# Editing a nanobody against a staphylococcal DUF961 protein

The target is a Staphylococcus protein of the DUF961 family, or possibly one domain of it. Its binding site spans several β-strands, a short helix and nearby loops, mixing hydrophobic and polar residues.

Target sequence: MDLVVDFEKTFGEINFLGKEEKEVTKPTSDGGYTKTGEKFYKYTLASEVTGKDIVVKCDKEHEFKRFEPVKLVNGTVKPYVQNSGNFSMVNFSINAEDITSAGASSVDSVPNSKSQSK

Starting nanobody: QVQLQESGGGLVQPGGSLRLSCAASGRTFRGYVRSWFRQAPGKEREFVAVADSLLDFTFYADSVQGRFTVSRDDAKNTVYLQMNSLKPEDTAVYYCAIGRLDGNNVKPAYWGQGTQVTVSA

Predicted complex (target, then binder):
């Protein structure tokens, strides 16, 4: 189940760092994977609030300038538990229907009066 | 630092209910996530539930979905785990943890001491 999440509340301002084109795969019955021919993009975005990069998957390709502020359109989170040896961790698969520039003009975001927080 | 204190454990019959509390003292930072884990004798510690005000969601392990509910009281800096329809398989030490958002994951940073829950006829 994908959860709709307020990413600005969680990650604050996010800035474009890079993207990587990926091909959609699906599992096979023998535990392997086969390629489907469909493509998606993994966007690496810096989160100023957490100080860590996040990865967001999106089917739409965009060209952003490095460090350009962006926003997720209909961002969703799919949490899952990943076991590694003796440890369990909660991981998040983050998807967005679209990613848009959060620059001055065409972005319809409410300016956060605290977006430049100290 | 953050200190966590669980309470509310005990002995209960199958089908019964318990409510666990996890009070936190100290300051937490943006990006901290409160979660519940449990460890049965001879088993590895397993995830039970997470509640995160920053992500505005809750998420449960399949084994407790529909029976356990997480809630919180921000004024008391306390998170609760309501456990209903308890089964002997729920017997474990229950731990509260605070984790940090680390990219696309949560890294546990602080653990409570644990509270014993025993479900026995």
């Amino acid at each position: 189940m994908d959860l709709v999440v307020d990413f600005e509340k969680t990650f604050g301002e996010i800035n474009f760092l890079g993207k990587e084109e990926k091909e959609v795969t699906k599992p096979t019955s023998d535990g392997g994977y086969t390629k489907t021919g469909e493509k998606f993009y993994k966007y690496t975005l810096a989160s100023e609030v957490t100080g860590k990069d996040i990865v967001v998957k999106c089917d739409k390709e965009h060209e952003f300038k490095r460090f350009e502020p962006v926003k997720l359109v209909n961002g969703t989170v799919k949490p899952y538990v990943q076991n590694s040896g003796n440890f369990s961790m909660v991981n998040f698969s983050i998807n967005a229907e679209d990613i848009t520039s959060a620059g001055a003009s065409s972005v319809d975001s409410v300016p956060n009066s605290k977006s430049q927080s100290k | 630092q953050v200190q966590l204190q669980e309470s509310g454990g005990g002995l209960v019959q199958p089908g019964g209910s318990l409510r666990l509390s996890c009070a936190a003292s100290g300051r937490t930072f943006r990006g901290y996530v409160r979660s519940w884990f449990r460890q049965a004798p001879g088993k590895e510690r397993e995830f039970v539930a997470v509640a995160d005000s920053l992500l505005d969601f809750t998420f449960y392990a399949d084994s407790v979905q529909g029976r356990f509910t997480v809630s919180r009281d921000d004024a008391k800096n306390t998170v609760y785990l309501q456990m209903n329809s308890l089964k002997p398989e729920d017997t474990a030490v229950y731990y509260c943890a605070i984790g940090r958002l680390d990219g696309n994951n949560v890294k546990p940073a602080y653990w409570g001491q644990g509270t014993q829950v025993t479900v026995s006829a």

All structures and binding effects here were computed, not measured. Numbering is sequential along each chain, with no antibody scheme, and residues are the nanobody's unless marked as the target's. Each mutant was compared with the parent sequence, the best design up to that point.

## 1. L55N and N104Y

L55, in CDR2, lay against target V5, T10 and F92. N104, in CDR3, touched target V55 and hydrogen-bonded to the backbone there and at target F92. Predicted affinity fell sharply, and no reliable pose emerged. Lost hydrophobic packing or disrupted hydrogen bonds could each be responsible.

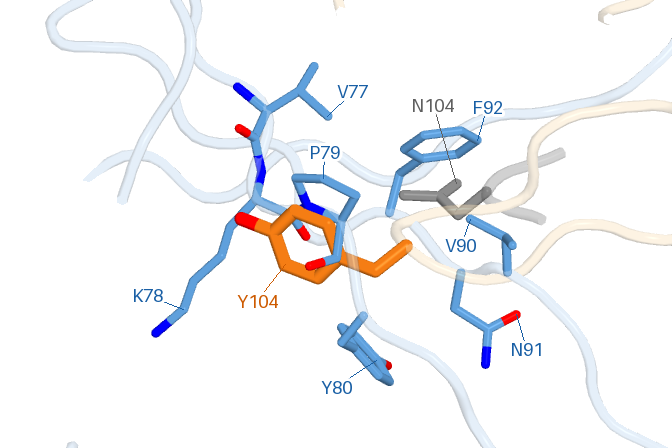
N104Y overlaid on the parent pose near target Y80 and F92, with the old side chain gray, the new one orange and target residues blue. These views use one predicted model apiece and draw its polar contacts as dashes; some don't hold up in repeat predictions, and the text doesn't count them.

## 2. F57P, F59A, D102S and N104T

In CDR2, F57 touched target L3 and F92, and F59 touched target P79 and Y80. D102 formed a salt bridge with target K52, while N104 held the backbone. The mutant was predicted to bind far worse and could not be placed confidently. Removing both aromatic rings may have contributed.

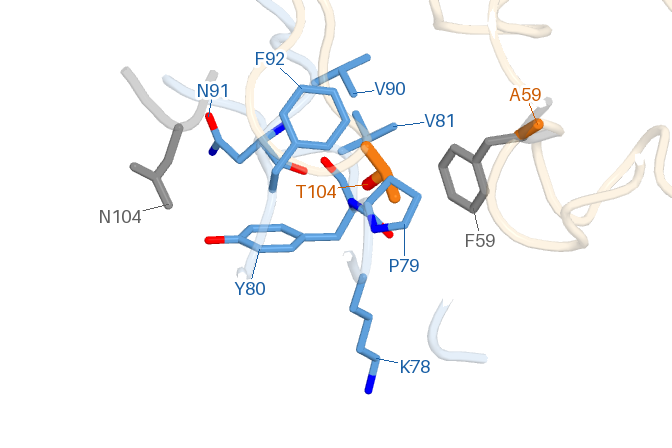
N104T and F59A overlaid on the parent pose near target P79, Y80 and F92.

## 3. L54H and N104W

L54, in CDR2, made a backbone hydrogen bond to target T10, and N104 bonded to target V55 and F92. The modelled interaction got much weaker, leaving the pose uncertain. Tryptophan probably could not reproduce asparagine's bonds, though histidine may also have hurt.

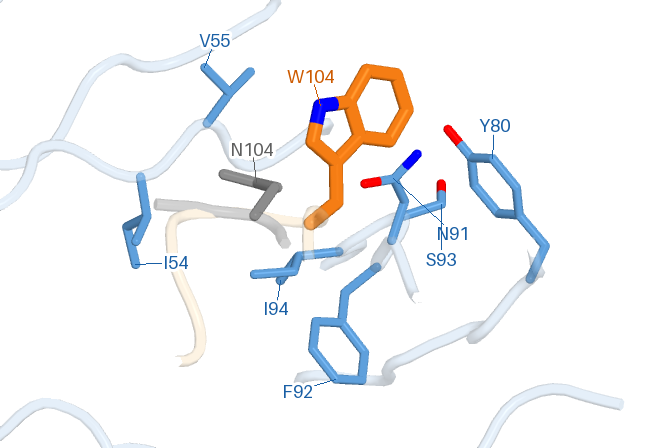
N104W overlaid on the parent pose near target V55 and F92.

## 4. L54V, L55T, G103F and N104D

L54 and L55 met target T10, G103 grazed target F11 and K52 to I54, and N104 bonded to the target backbone. Together, these edits were expected to hurt badly. No dependable pose was found. Aspartate resembles asparagine in shape but lacks its hydrogen-bond donor, one possible cause among several.

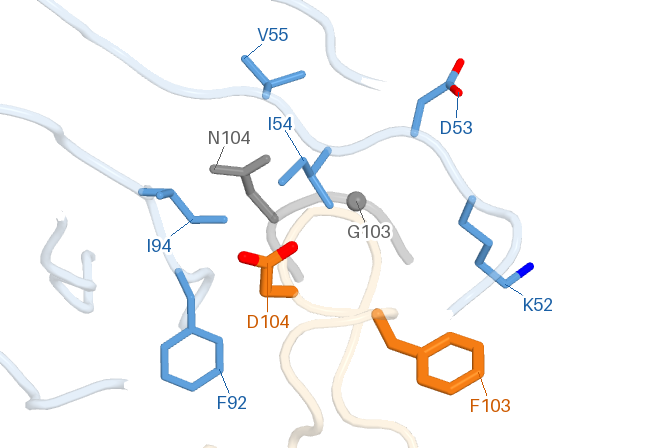
N104D and G103F near target D53, V55 and F92.

## 5. D52F and N105S

D52, in CDR2, had no lasting target contact, while N105, in CDR3, rested on target M89 and N91. This mutant was predicted to bind better and became the parent sequence. F52 packed against target V90 and F92, and S105 hydrogen-bonded to target N91, although F57 left target F92. Either the added hydrophobic cover or the new bond could explain the gain.

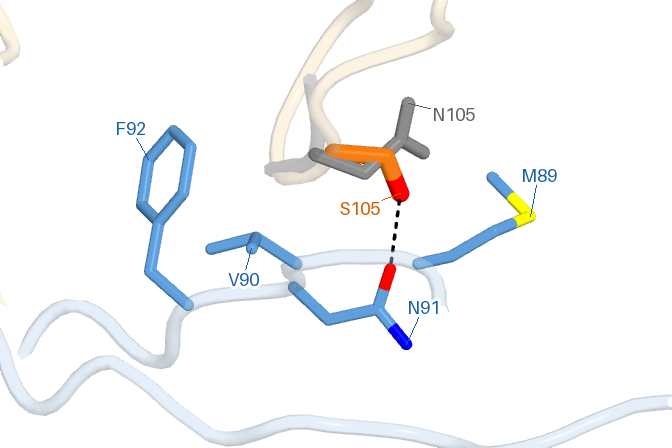
N105S near target M89 and N91.

## 6. N104Y

N104 still bonded to the backbone of target V55 and F92, and also leaned on the latter. With this edit alone, predicted affinity plunged and no trustworthy pose remained. The site seems to need a compact amide, which would fit every earlier substitution here.

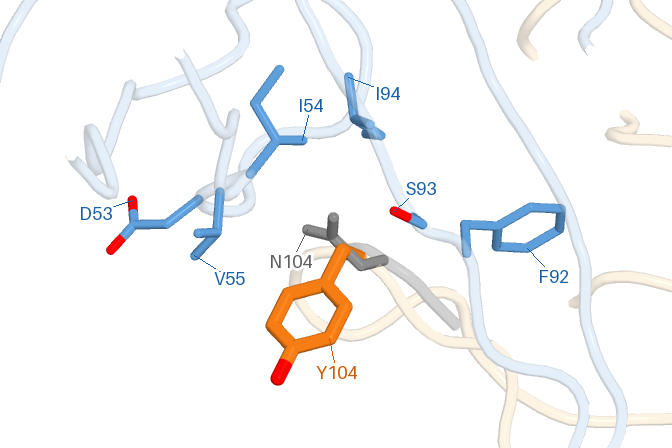
N104Y near target V55, F92 and I94.

## 7. G31L and D102S

G31, in CDR1, made no steady contact, and D102 paired with target K52. The modelled interaction got stronger, so both edits were carried forward. L31 reached target T50, while S102 only brushed target K52. Framework R45 gained hydrogen bonds to target N83 and S88, though the S105 bond and the F59 contact with target Y80 lapsed. The salt bridge appeared dispensable, perhaps offset by the new packing.

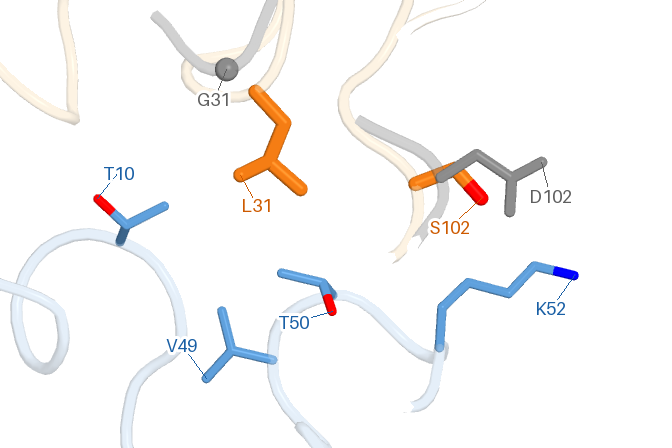
G31L and D102S near target T50 and K52.

## 8. F59T

F59 covered target P79 and V81. The mutant was less likely to bind, by the model. T59 reached only target P79, and F52, L55 and F57 each lost some packing. The larger ring probably helped seat CDR2.

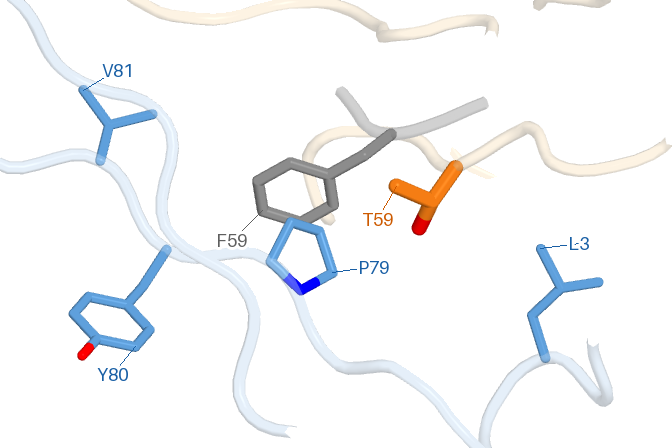
F59T near target P79, Y80 and V81.

## 9. L54E

L54 bonded to target T10 through its backbone. Predicted affinity fell. E54 lost that bond and merely skimmed target K9, while F52 and L55 lost contact with target V90 and F92, respectively. A nearby opposite charge apparently did not make up for looser packing.

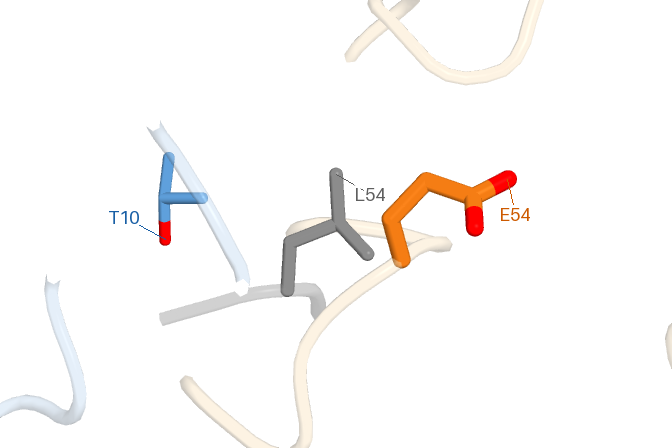
L54E near target T10.

## 10. R30T and N104D

R30, in CDR1, lightly touched target K9 and V49, and N104 held the target backbone. The pair was predicted to bind much worse, with no convincing pose. Aspartate cannot donate a hydrogen bond to a backbone carbonyl, making it the likelier cause, though it was not tested alone.

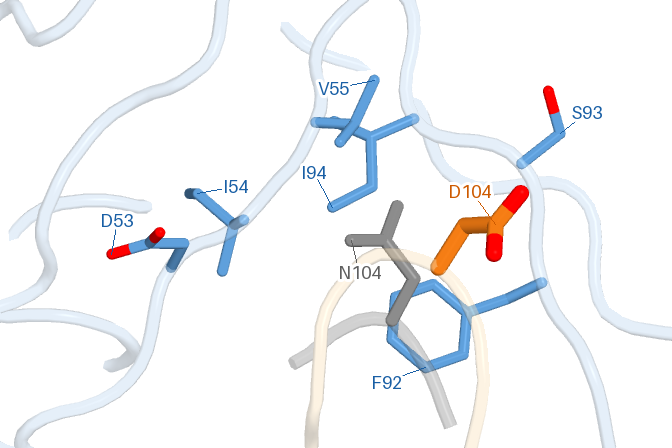
N104D near target V55 and F92.

## 11. N104F and P108R

N104 bonded to target V55 and F92, and P108, also in CDR3, sat against target S88. The modelled interaction weakened greatly and the pose was unresolved. Phenylalanine offers no side-chain hydrogen bonds, and losing proline may also have loosened the loop.

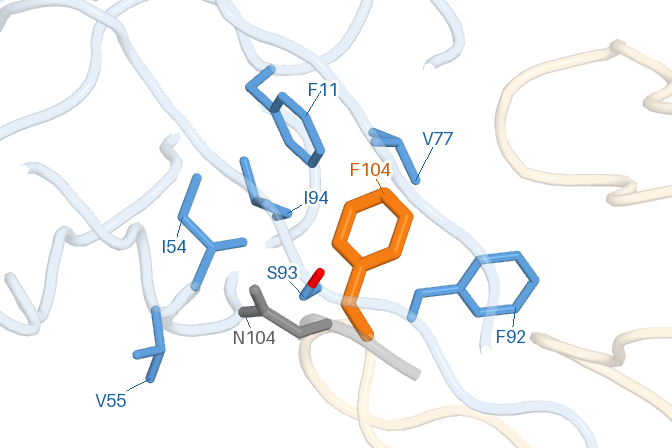
N104F near target F11, V55 and F92.

## 12. L54E, D56G, G99L and V106L

L54 and V106 made backbone hydrogen bonds to target T10 and V90, respectively. Neither D56 in CDR2 nor G99 in CDR3 had a steady contact. Predicted affinity rose, and this became the parent sequence.

L106 kept its bond and added packing on target V90. E54 now retained the bond to target T10 and lay against target K9, while G56 grazed target L3 and L99 made no lasting contact. S105 regained its bond, and framework contacts shifted from target N83 and S88 to N86. Since L54E alone had been unfavorable, its partners probably accommodated or outweighed it.

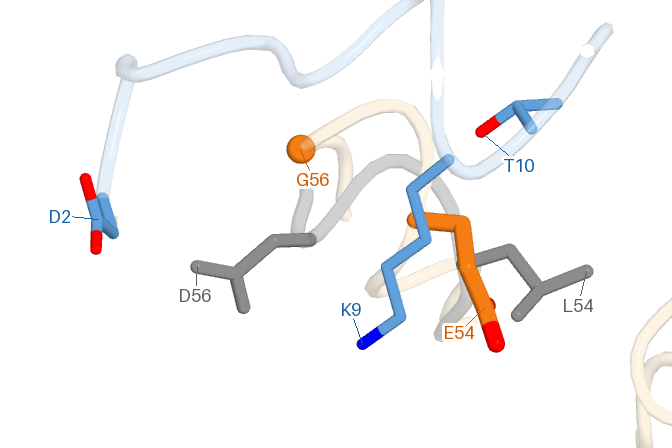
L54E and D56G near target D2, K9 and T10.

## 13. R30W, E54V, G103Y and K107A

R30 hydrogen-bonded to the backbone of target K9, and E54 met target K9 and T10. G103 skimmed the target around D53, and K107, in CDR3, touched target M89. The mutant was far less likely to bind, by the model. W30 packed on target V49 and T50, V54 on target F11, and Y103 on target D53, while A107 kept its contact. This packing seemingly could not replace the lost hydrogen bonds, and L101 also left target F11.

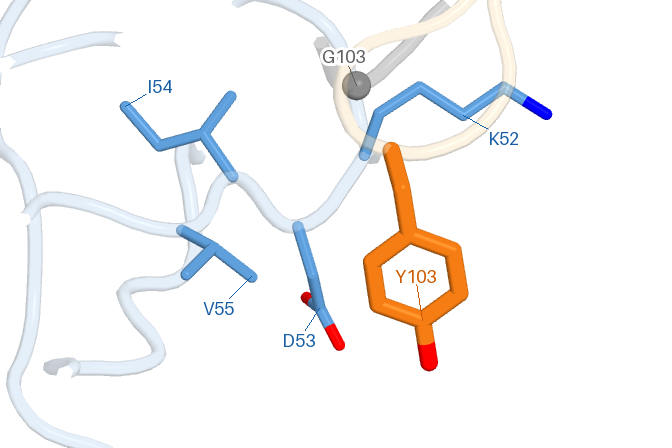
G103Y near target K52, D53 and I54.

## 14. L31M

L31 rested on target T50. Predicted affinity was essentially unchanged, and the parent sequence kept leucine. M31 made the same contact, suggesting that either medium-sized hydrophobic side chain suited this spot.

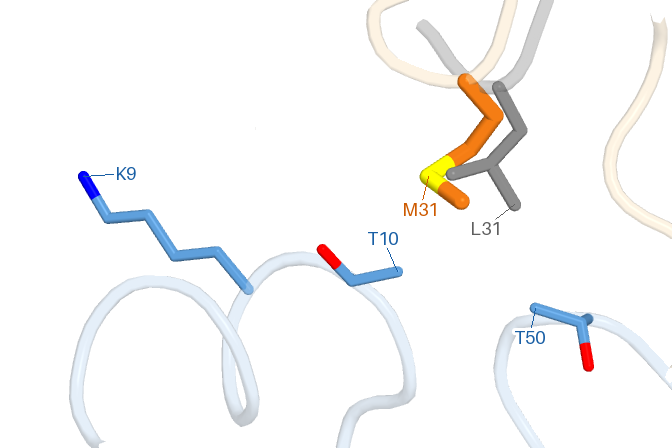
L31M near target K9, T10 and T50.

## 15. L101K and S102H

L101, in CDR3, packed against target F11 and F92, while S102 hardly reached target K52. These edits were expected to hurt severely and gave no credible pose. Placing a charge against aromatic rings was plausibly costly, although histidine's share is unknown.

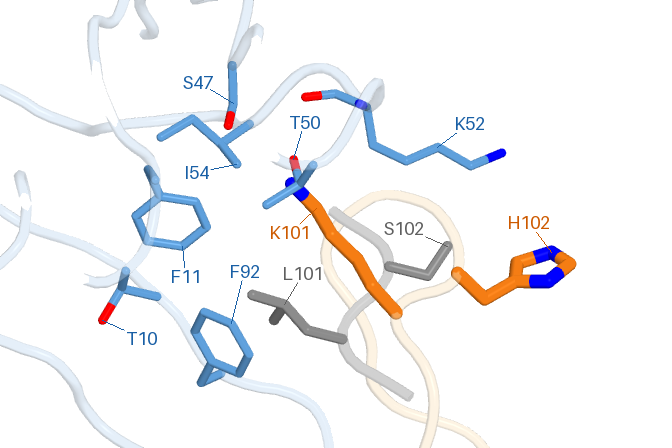
L101K and S102H overlaid on the parent pose near target F11, K52 and F92.

## 16. G103V

G103 lay lightly against target F11, K52 to I54, and F92. The mutant was predicted to bind worse. V103 only grazed target D53 and V55. Glycine may permit a close approach or turn that larger residues hinder, consistent with the earlier aromatic substitutions.

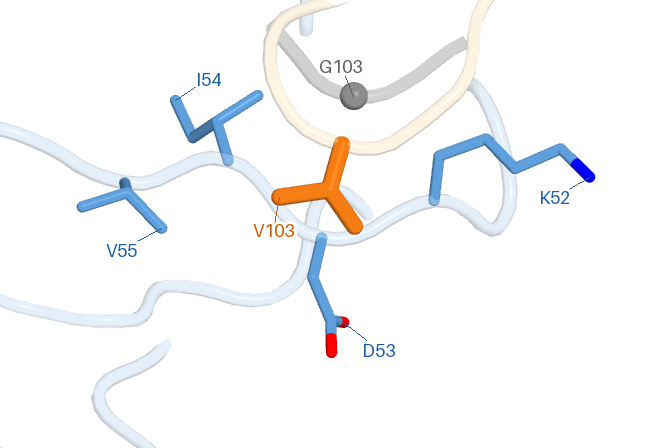
G103V near target D53 and V55.

## 17. F29S

F29, in CDR1, had no persistent target contact. The edit was expected to help and joined the parent sequence. S29 made no steady contact either, although N104 gained packing on target F92. The contacts do not readily explain this result, which may reflect a change in loop shape.

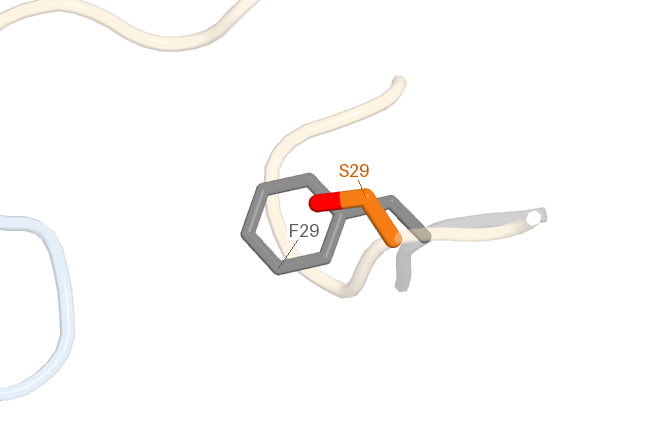
F29S, with no target residue close enough to draw.

## 18. F59V and L106D

F59 covered target P79, Y80 and V81. L106 packed on target V90 and F92 and kept its backbone bond to the former. Predicted affinity dropped steeply, with no reliable pose. Both edits removed hydrophobic surface, and aspartate probably brought charge into a nonpolar patch.

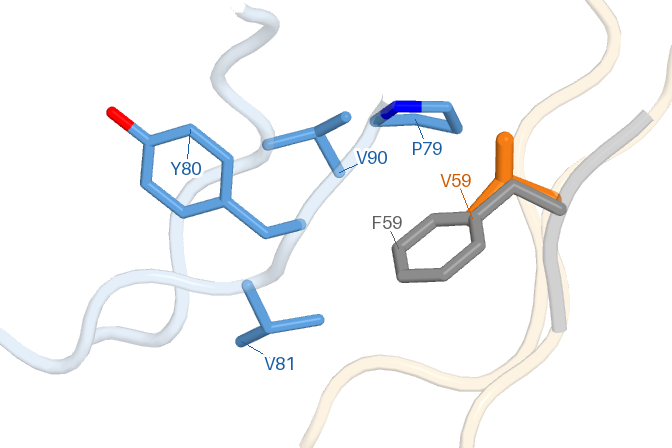
F59V overlaid on the parent pose near target P79, Y80 and V81.

## 19. L31P, L55W, F59Y and L106F

L31 touched target T50, and L55 nestled among target F7, T10, F11 and F92. F59 covered target P79 to V81, and L106 met target V90 and F92. The modelled interaction got far weaker. P31 and F106 kept their predecessors' contacts, and W55 reached target V5 and V77 and hydrogen-bonded to target T10. However, W55 lost target F7, Y59 lost target P79, and F57 left target V77. Crowding is possible, but the contacts single out no cause.

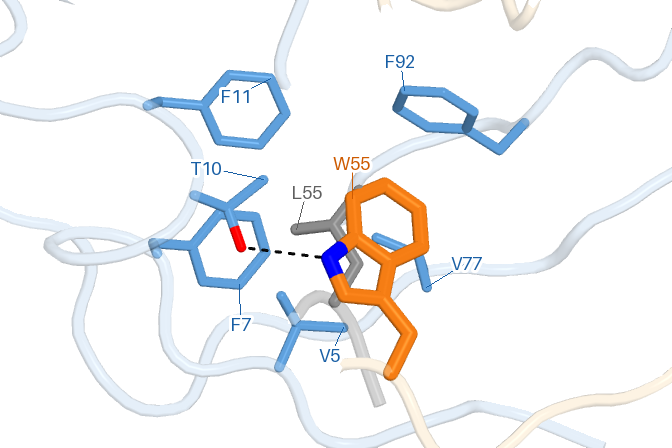
L55W near target F7, T10, F11 and F92.

## What this target wants from a binder

Mutant 17 was the best design, carrying F29S, G31L, D52F, L54E, D56G, G99L, D102S, N105S and V106L. It was predicted to bind far better than the starting nanobody, with a confidently modelled interface.

Final sequence: QVQLQESGGGLVQPGGSLRLSCAASGRTSRLYVRSWFRQAPGKEREFVAVAFSELGFTFYADSVQGRFTVSRDDAKNTVYLQMNSLKPEDTAVYYCAILRLSGNSLKPAYWGQGTQVTVSA

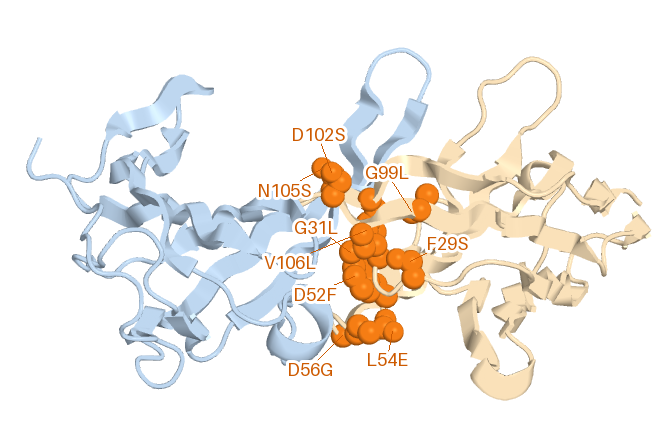
The final complex, with the target pale blue, the nanobody pale orange and changed side chains as orange spheres.

The predictions favor a CDR3 that grips the target's backbone: asparagine at 104 for target V55 and F92, glycine beside it at 103, and a main-chain bond from 106 to target V90. Serine at 105 can add a bond to target N91.

Around this anchor they favor hydrophobic side chains. Leucines at 55, 101 and 106 cover target F7, F11, V90 and F92, while phenylalanines at 47, 57 and 59 meet the strand from target V77 to V81. At the edge, R30 bonds to the backbone of target K9, and leucine or methionine at 31 suits target T50.

The model argues against replacing N104, enlarging G103 or shrinking F59. Charge at 101 or 106 and extra bulk at 55 also look risky, though these were only tested alongside other edits.